Researcher: The target is chicken avidin-related protein 2: ARKCSLTGEWDNDLGSIMTIGAVNDNGEFDGTYITAVADNPGNITLSPLLGIQHKRASQPTFGFTVHWNFSESTSVFVGQCFVDRSGKEVLKTKWLQRLAVDDISDDWIATRVGNNDFTRQHTVEE

The starting design is a 72-residue minibinder: EELKTFDFDAVVGGKTLHIVANATVEIDGDRKSYQFDVVIERDGKKSTQHVQFPAKADDENVKKQLVEALFI

Predicted structure:
Amino acid sequence: ARKCSLTGEWDNDLGSIMTIGAVNDNGEFDGTYITAVADNPGNITLSPLLGIQHKRASQPTFGFTVHWNFSESTSVFVGQCFVDRSGKEVLKTKWLQRLAVDDISDDWIATRVGNNDFTRQHTVEE
Amino acid sequence: EELKTFDFDAVVGGKTLHIVANATVEIDGDRKSYQFDVVIERDGKKSTQHVQFPAKADDENVKKQLVEALFI
């Protein structure tokens, strides 16, 4: 199986961009996430992410948490790094977003679930 | 269990998007849980997504939450 690396810049079909730094010896990594949706035209806000992958797998599973700077919400993503038959790297993920609620009686309404697939952005190395 | 379609435009990041979302709605008393299969068209390009969340049955609130979820 071909080796899939998480380090680098990733995007999805809707314009969100995620940048993942080096993966350390414990499988840990950090990075940033920019969503395609800014609430209004204006400054793009980077949100930090922190995660861990399984080591030594050619197509590792991983999880990471995003602390959104534009809201009081937190998301977790879990997925796997694949290399498809054409040699293209794809991160296939499922995510949960937890919204802050003021009262525990509103806990039931506070979590969203979805999917996100990420592919490499094309970059030109100098 | 109910079926519902949302078909609307939203403005996100200064661009107009056309959203068609087919929901399966599970009802448990006064609480609703929506599972969406969504087709999004932007600049002639189509994308598909699957999203789910609980919500009250207020169509404008559901549309707002759907847009927020789609653009994670």
């Amino acid at each position: 199986a071909r080796k899939c690396s998480l380090t680098g810049e990733w995007d999805n079909d809707l314009g969100s961009i995620m940048t993942i730094g080096a993966v350390n010896d414990n499988g840990e990594f950090d990075g940033t996430y920019i969503t395609a949706v800014a609430d209004n035209p204006g400054n793009i806000t980077l949100s930090p992410l922190l995660g861990i992958q399984h080591k030594r797998a050619s197509q590792p599973t991983f999880g990471f948490t995003v602390h959104w700077n534009f809201s009081e919400s937190t998301s977790v993503f879990v997925g796997q790094c694949f290399v498809d038959r054409s040699g293209k790297e794809v991160l296939k993920t499922k995510w949960l977003q937890r919204l802050a609620v003021d009262d525990i009686s509103d806990d039931w309404i506070a979590t969203r679930v979805g999917n996100n697939d990420f592919t490499r952005q094309h970059t030109v190395e100098e | 269990e109910e079926l519902k379609t949302f078909d609307f435009d939203a403005v996100v990041g200064g661009k107009t998007l056309h959203i068609v979302a087919n929901a399966t709605v599970e009802i448990d008393g006064d609480r609703k849980s929506y599972q969406f299969d969504v087709v999004i068209e932007r600049d002639g390009k189509k994308s598909t997504q699957h999203v789910q969340f609980p919500a009250k049955a207020d169509d404008e609130n559901v549309k707002k939450q759907l847009v927020e979820a789609l653009f994670i």

Where do they meet?

Modeller: The binder's fourth strand pairs with the target's backbone at Val113, near the target's Trp108 and Ile109. The binder's helix meets target Arg112, Leu14 and Val37, and its terminal Ile72 sits in an aromatic pocket. All structures and binding effects here are computed predictions, not experimental measurements.

Researcher: Binder Arg31, in the third strand, rests on target Trp108. Ile72 touches target Trp68, Phe77, Trp95 and Gln97, and its backbone hydrogen-bonds to Ser16, Tyr33 and Asn116. Would Arg31→Tyr with Ile72→Trp strengthen the grip?

Modeller: No, the predicted grip is far weaker. Tyr31 touches target Trp108 and Ile109. Trp72 still meets the pocket's aromatics and bonds to target Tyr33, but the Ser16 and Asn116 bonds disappear. Tryptophan may be too bulky to seat the terminus, though neither replacement is tested alone.

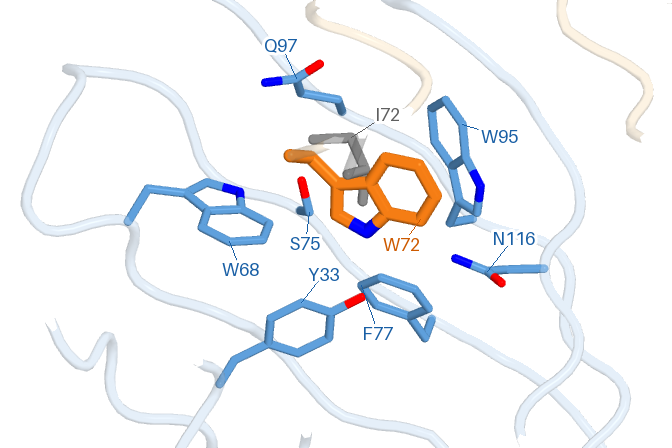
Ile72→Trp among target Tyr33, Trp68, Phe77 and Trp95, with the old side chain gray, the new one orange and target residues blue. The close-ups each come from a single predicted structure, whose polar contacts are dashed; some don't hold up in repeat predictions, and the text doesn't count them.

Researcher: Binder Arg31, fourth-strand Pro54 and loop residue Lys56 all touch target Trp108, and Pro54 also meets Ile109. Could Arg31→Ile, Pro54→Trp and Lys56→Glu cost some grip?

Modeller: Yes, the modelled grip loosens greatly. Ile31 has no lasting contact, Trp54 trades target Ile109 for Thr111, and both Trp54 and Glu56 stay on Trp108. Poorer coverage of this hydrophobic patch may contribute.

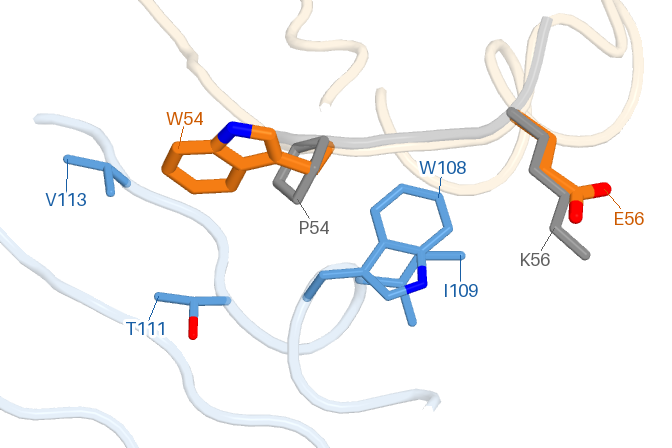
Pro54→Trp and Lys56→Glu beside target Trp108, Ile109, Thr111 and Val113.

Researcher: What does Lys56→Val alone, at that contact with target Trp108, do to affinity?

Modeller: Nothing meaningful; predicted affinity holds steady. Valine also lies against the ring, suggesting that this contact needs no positive charge.

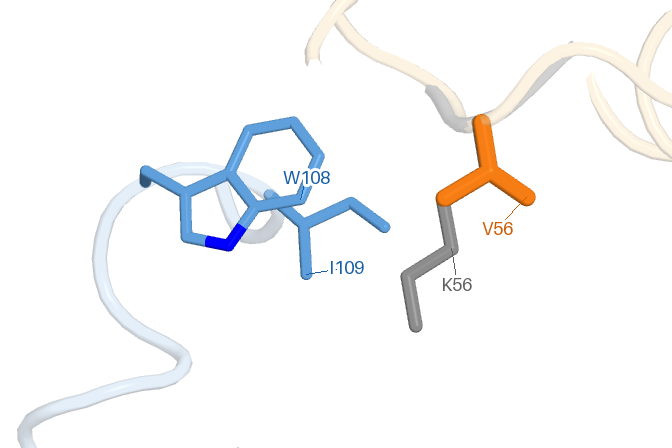
Lys56→Val beside target Trp108 and Ile109.

Researcher: Binder Gln52 touches target Val113 and pairs with its backbone. Third-strand Arg42 grazes target Leu14 and Gly15, while Arg31 meets Trp108. Would Arg31→Met, Arg42→Val and Gln52→Ser strengthen binding?

Modeller: No, predicted binding weakens sharply. Met31 keeps target Trp108, Val42 makes no stable contact, and Ser52 retains only the backbone bond. Binder Ile40, Gln49 and Phe71 all leave target Leu14, so the combined loss of packing may be responsible.

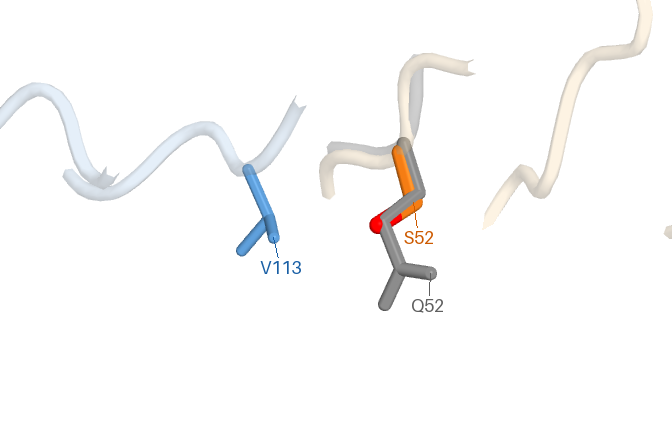
Gln52→Ser beside target Val113.

Researcher: Could Gln52→Trp, at the same contact with target Val113, cost some grip?

Modeller: No, the computed grip tightens slightly, and this variant becomes the current lead. Trp52 keeps the backbone bond and the packing, and its broad ring plausibly covers the valine better. Binder Val12 and Phe71 also gain contacts with target Ala36.

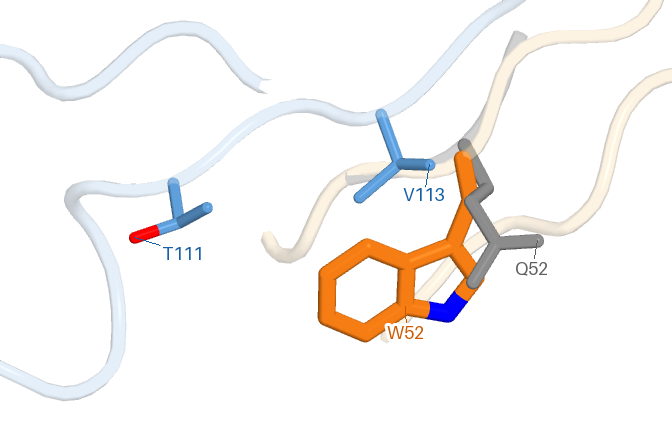
Gln52→Trp beside target Thr111 and Val113.

Researcher: Binder Trp52 now sits on target Val113 and Phe53 on Arg112, while Ala69, in the helix, brushes target Trp95 and Arg112. What do Trp52→Tyr, Phe53→Trp and Ala69→Leu do to affinity?

Modeller: Predicted affinity is about the same. The exchanged aromatics keep their partners and Leu69 reaches target Trp95, but binder Gln65 loses its hydrogen bond to target Arg112. Gains and losses may cancel.

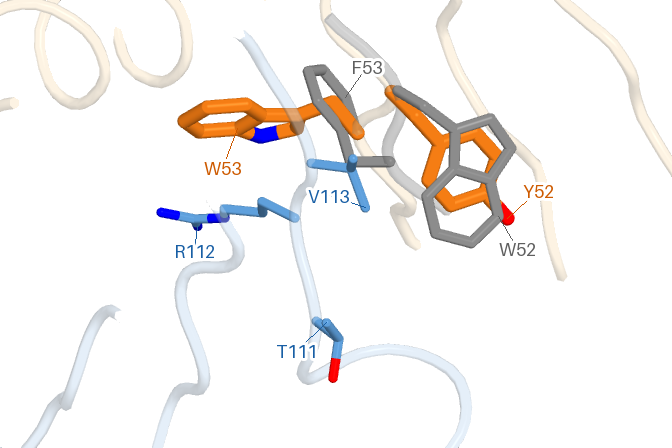
Trp52→Tyr and Phe53→Trp beside target Thr111, Arg112 and Val113.

Researcher: Phe71, in the binder's helix, touches target Leu14, Ala36 and Val37 and bonds to Ala36's backbone. Pro54 covers target Trp108 and Ile109, and binder Lys45 has no steady partner. Would Lys45→His, Pro54→Phe and Phe71→Ile strengthen the grip?

Modeller: No, modelled binding stays roughly where it was. His45 remains unengaged, and Phe54 keeps proline's partners. Ile71 retains target Val37 and gains a backbone bond to Ser16, so another sizeable hydrophobic residue seems tolerable there.

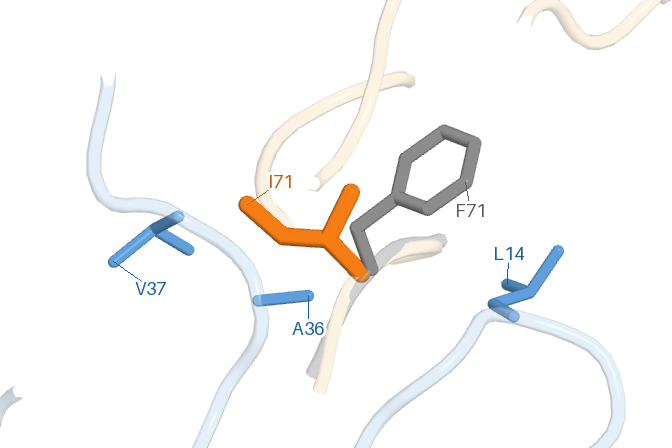
Phe71→Ile beside target Leu14, Ala36 and Val37.

Researcher: In the binder's helix, Gln65 hydrogen-bonds to target Arg112 and Leu70 skims Leu14. With Trp52 on target Val113, could Trp52→Phe, Gln65→Trp and Leu70→Met cost some grip?

Modeller: Yes, the predicted grip loosens slightly. Phe52 preserves the strand contacts and Met70 settles on target Leu14, but Trp65 hardly reaches Arg112. The missing hydrogen bond is an incomplete explanation, since other variants lose it without harm.

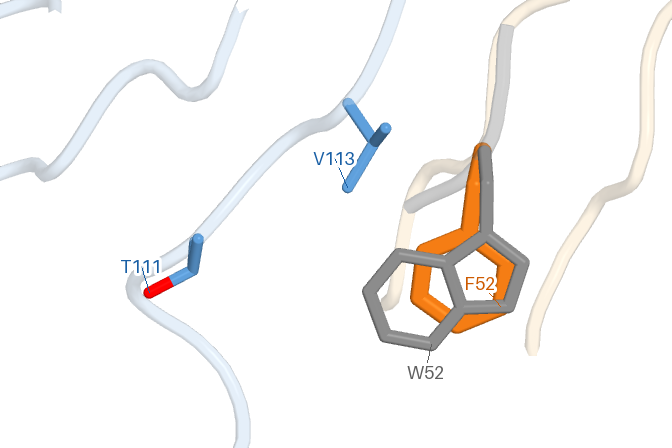
Trp52→Phe beside target Thr111 and Val113.

Researcher: Binder Glu1 has no stable contact, and fourth-strand Gln49 only grazes target Leu14 and Asn115 in the current lead. What do Glu1→Met and Gln49→Lys do to affinity?

Modeller: They raise predicted affinity, and both enter the current lead. Lys49 forms a salt bridge with target Asp13, lies along Leu14 and hydrogen-bonds to Asn116. Lysine's hydrocarbon stem and charged tip appear to suit this spot. Met1 remains unengaged, which points toward Lys49 without isolating it.

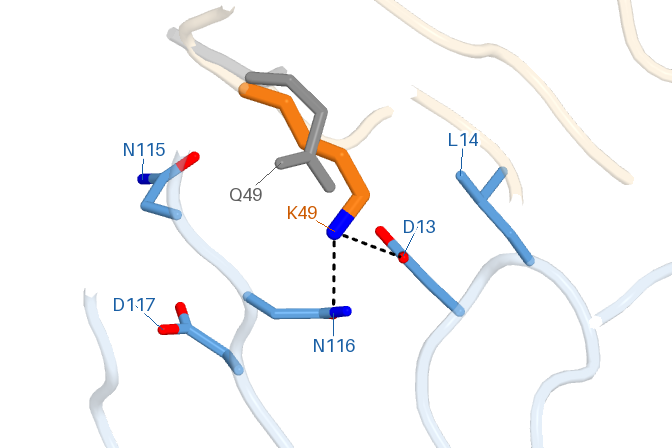
Gln49→Lys among target Asp13, Leu14, Asn115 and Asn116.

Researcher: Would Lys49→His, at those contacts with target Asp13, Leu14 and Asn116, strengthen binding?

Modeller: No, computed binding weakens slightly. Histidine keeps target Leu14 but loses the salt bridge and hydrogen bond. This single replacement supports a preference for a long, positive side chain over a shorter, mostly neutral one.

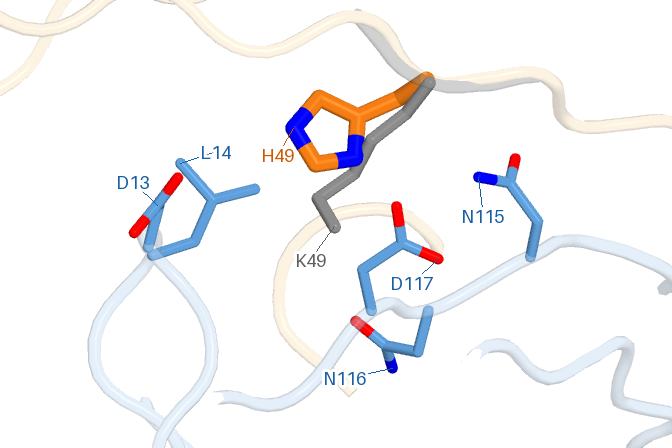
Lys49→His among target Asp13, Leu14, Asn115 and Asn116.

Researcher: Binder Val51 lightly touches target Val113 and Gly114, while Pro54 and Lys56 both meet target Trp108 and Ile109. Could Val51→Ile, Pro54→Ser and Lys56→Tyr cost some grip?

Modeller: No, the expected grip stays about as before. Ile51 reaches target Trp95, whereas Ser54 and Tyr56 hold Trp108 without Ile109. One hydrophobic contact may offset another.

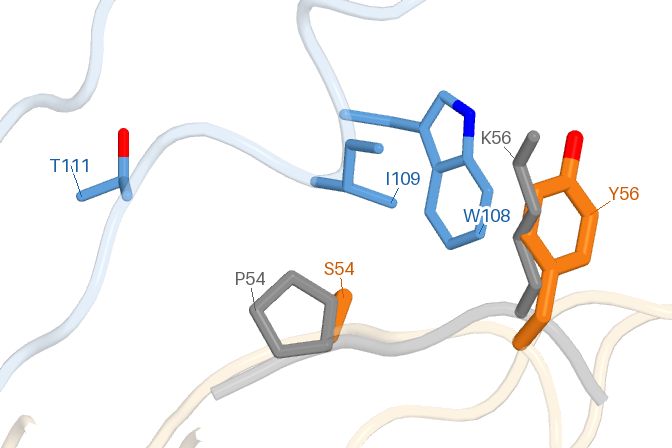
Pro54→Ser and Lys56→Tyr beside target Trp108, Ile109 and Thr111.

Researcher: The binder's second-strand Leu17 skims target Leu14, and third-strand Ile40 rests against it. With Lys56 still on target Trp108 and Ile109, what do Leu17→Tyr, Ile40→Val and Lys56→Tyr do to affinity?

Modeller: They raise modelled affinity slightly, and all three join the current lead. Tyr17 and Val40 both contact target Leu14, and Tyr56 covers Trp108 and Ile109. The rings may bury these patches better, but the gain belongs to the combination.

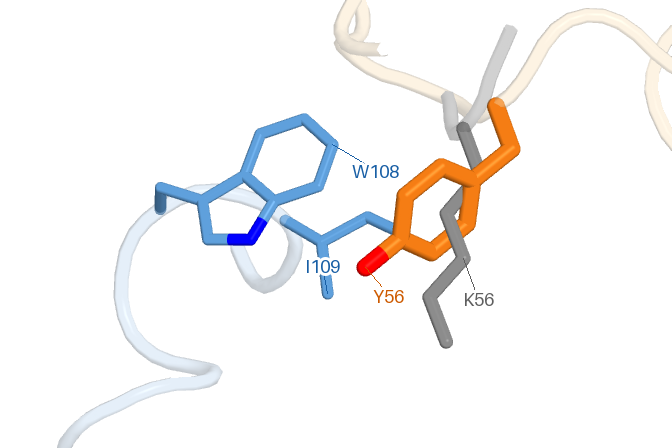
Lys56→Tyr beside target Trp108 and Ile109.

Researcher: Binder Ala69 now touches target Trp95. Phe71 covers target Leu14, Ala36 and Val37, with backbone bonds to Ser16, Ala36 and Val37. Would Ala69→Phe with Phe71→Ala strengthen the grip?

Modeller: No, the predicted grip is much weaker. Phe69 meets target Leu14 and Trp95. Ala71 touches target Val37 and Phe70 but loses those backbone bonds, and binder Ile72 loses its bond to target Ser16. Moving the bulk probably unseats the helix end.

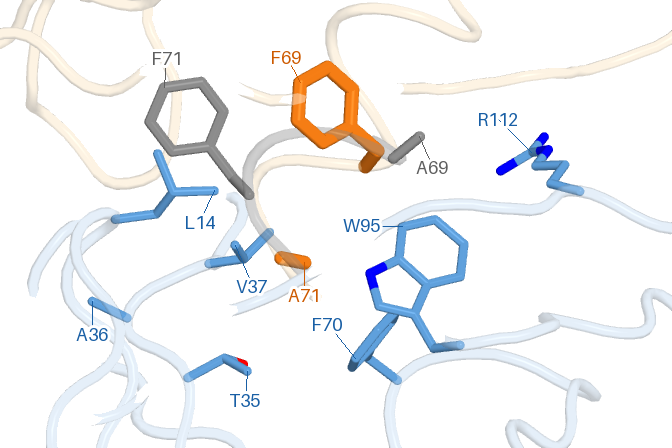
Phe71→Ala and Ala69→Phe among target Leu14, Ala36, Val37, Phe70 and Trp95.

Researcher: Binder Tyr17 lies on target Leu14. In the binder's fourth strand, His50 has a backbone bond to target Asn115, and Ala55 brushes Trp108 and Ile109. Could Tyr17→Glu, His50→Asn and Ala55→Met cost some grip?

Modeller: Yes, the computed grip loosens. Asn50 still bonds to target Asn115 and Met55 stays peripheral, but Glu17 leaves Leu14. Binder Ser47 and Lys49 also lose their bonds to target Asp13. Glutamate may be ill suited to a hydrophobic patch beside an acid.

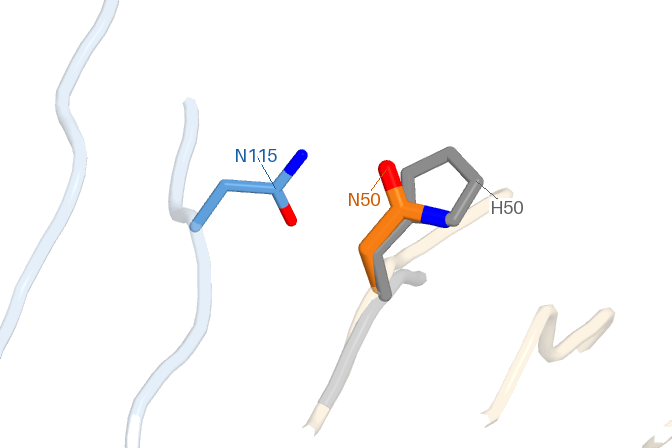
His50→Asn beside target Asn115.

Researcher: Binder Trp52 pairs with target Val113, Phe53 rests on Arg112, and Ala55 skirts Trp108 and Ile109. What do Trp52→Phe, Phe53→Glu and Ala55→Trp do to affinity?

Modeller: They lower predicted affinity greatly, and the binder shifts. Phe52 moves to target Trp95 and Gly114, Glu53 forms a salt bridge with target Lys94, and Trp55 takes over Arg112 and Val113. Position 52's backbone bond and Lys49's salt bridge are lost. Phe52 preserves the pairing in an earlier variant, so its companions are the likelier cause.

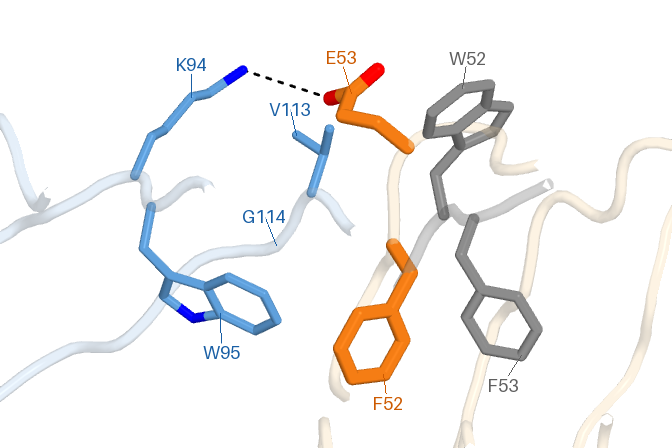
Trp52→Phe and Phe53→Glu near target Lys94, Trp95, Val113 and Gly114, with the old binder overlaid on the new pose.

Researcher: Binder Leu70 only grazes target Leu14. Would Leu70→Met alone strengthen binding?

Modeller: No, predicted binding hardly moves. Methionine is just as peripheral. Target Asp13 switches its salt bridge from binder Lys49 to Lys45, a change the contacts at position 70 do not explain.

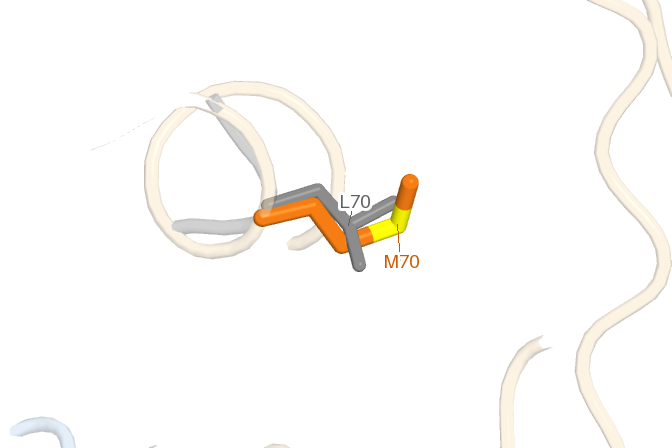
Leu70→Met, with no target residue close enough to be drawn.

Researcher: Which variant ranks best overall?

Modeller: The one carrying Glu1→Met, Leu17→Tyr, Ile40→Val, Gln49→Lys, Gln52→Trp and Lys56→Tyr. It is predicted to bind far better than the start, with a confidently modelled interface: MELKTFDFDAVVGGKTYHIVANATVEIDGDRKSYQFDVVVERDGKKSTKHVWFPAYADDENVKKQLVEALFI

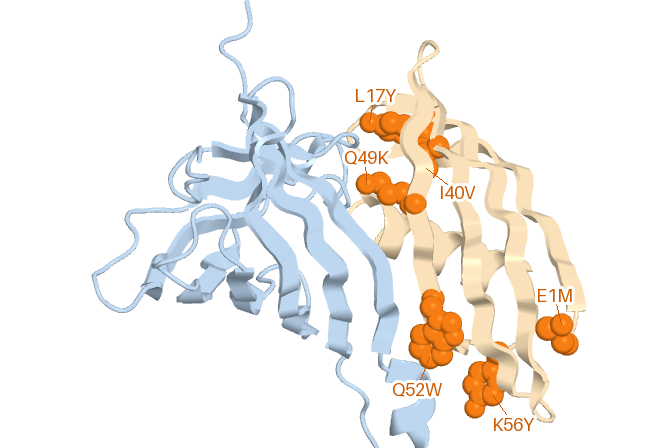
The final complex, with the target pale blue, the binder pale orange and side chains that differ from the start as orange spheres.

Researcher: What does this target want from a binder?

Modeller: The predictions favor a strand paired with target Val113, carrying an aromatic such as tryptophan at binder position 52. An aromatic at 53 lies against target Arg112, which also forms a salt bridge with binder Glu68. They favor lysine at 49 beside target Asp13, and nonpolar surface from Tyr17 and Val40 over target Leu14. Binder Arg31, Pro54 and Tyr56 cover the target's Trp108 patch, although 54 and 56 accept alternatives. At the helix end, they favor a substantial hydrophobic residue at 71 and isoleucine at 72, with their backbone hydrogen bonds intact.

The main warnings come from combined replacements, so individual blame is uncertain. The predictions disfavor variants that put tryptophan in the terminal pocket, move bulk from 71 to 69, thin the packing on target Leu14 or Trp108, or place glutamate at binder position 17 or 53. Every variant replacing binder Arg31 also fares much worse, so keeping it is the cautious choice.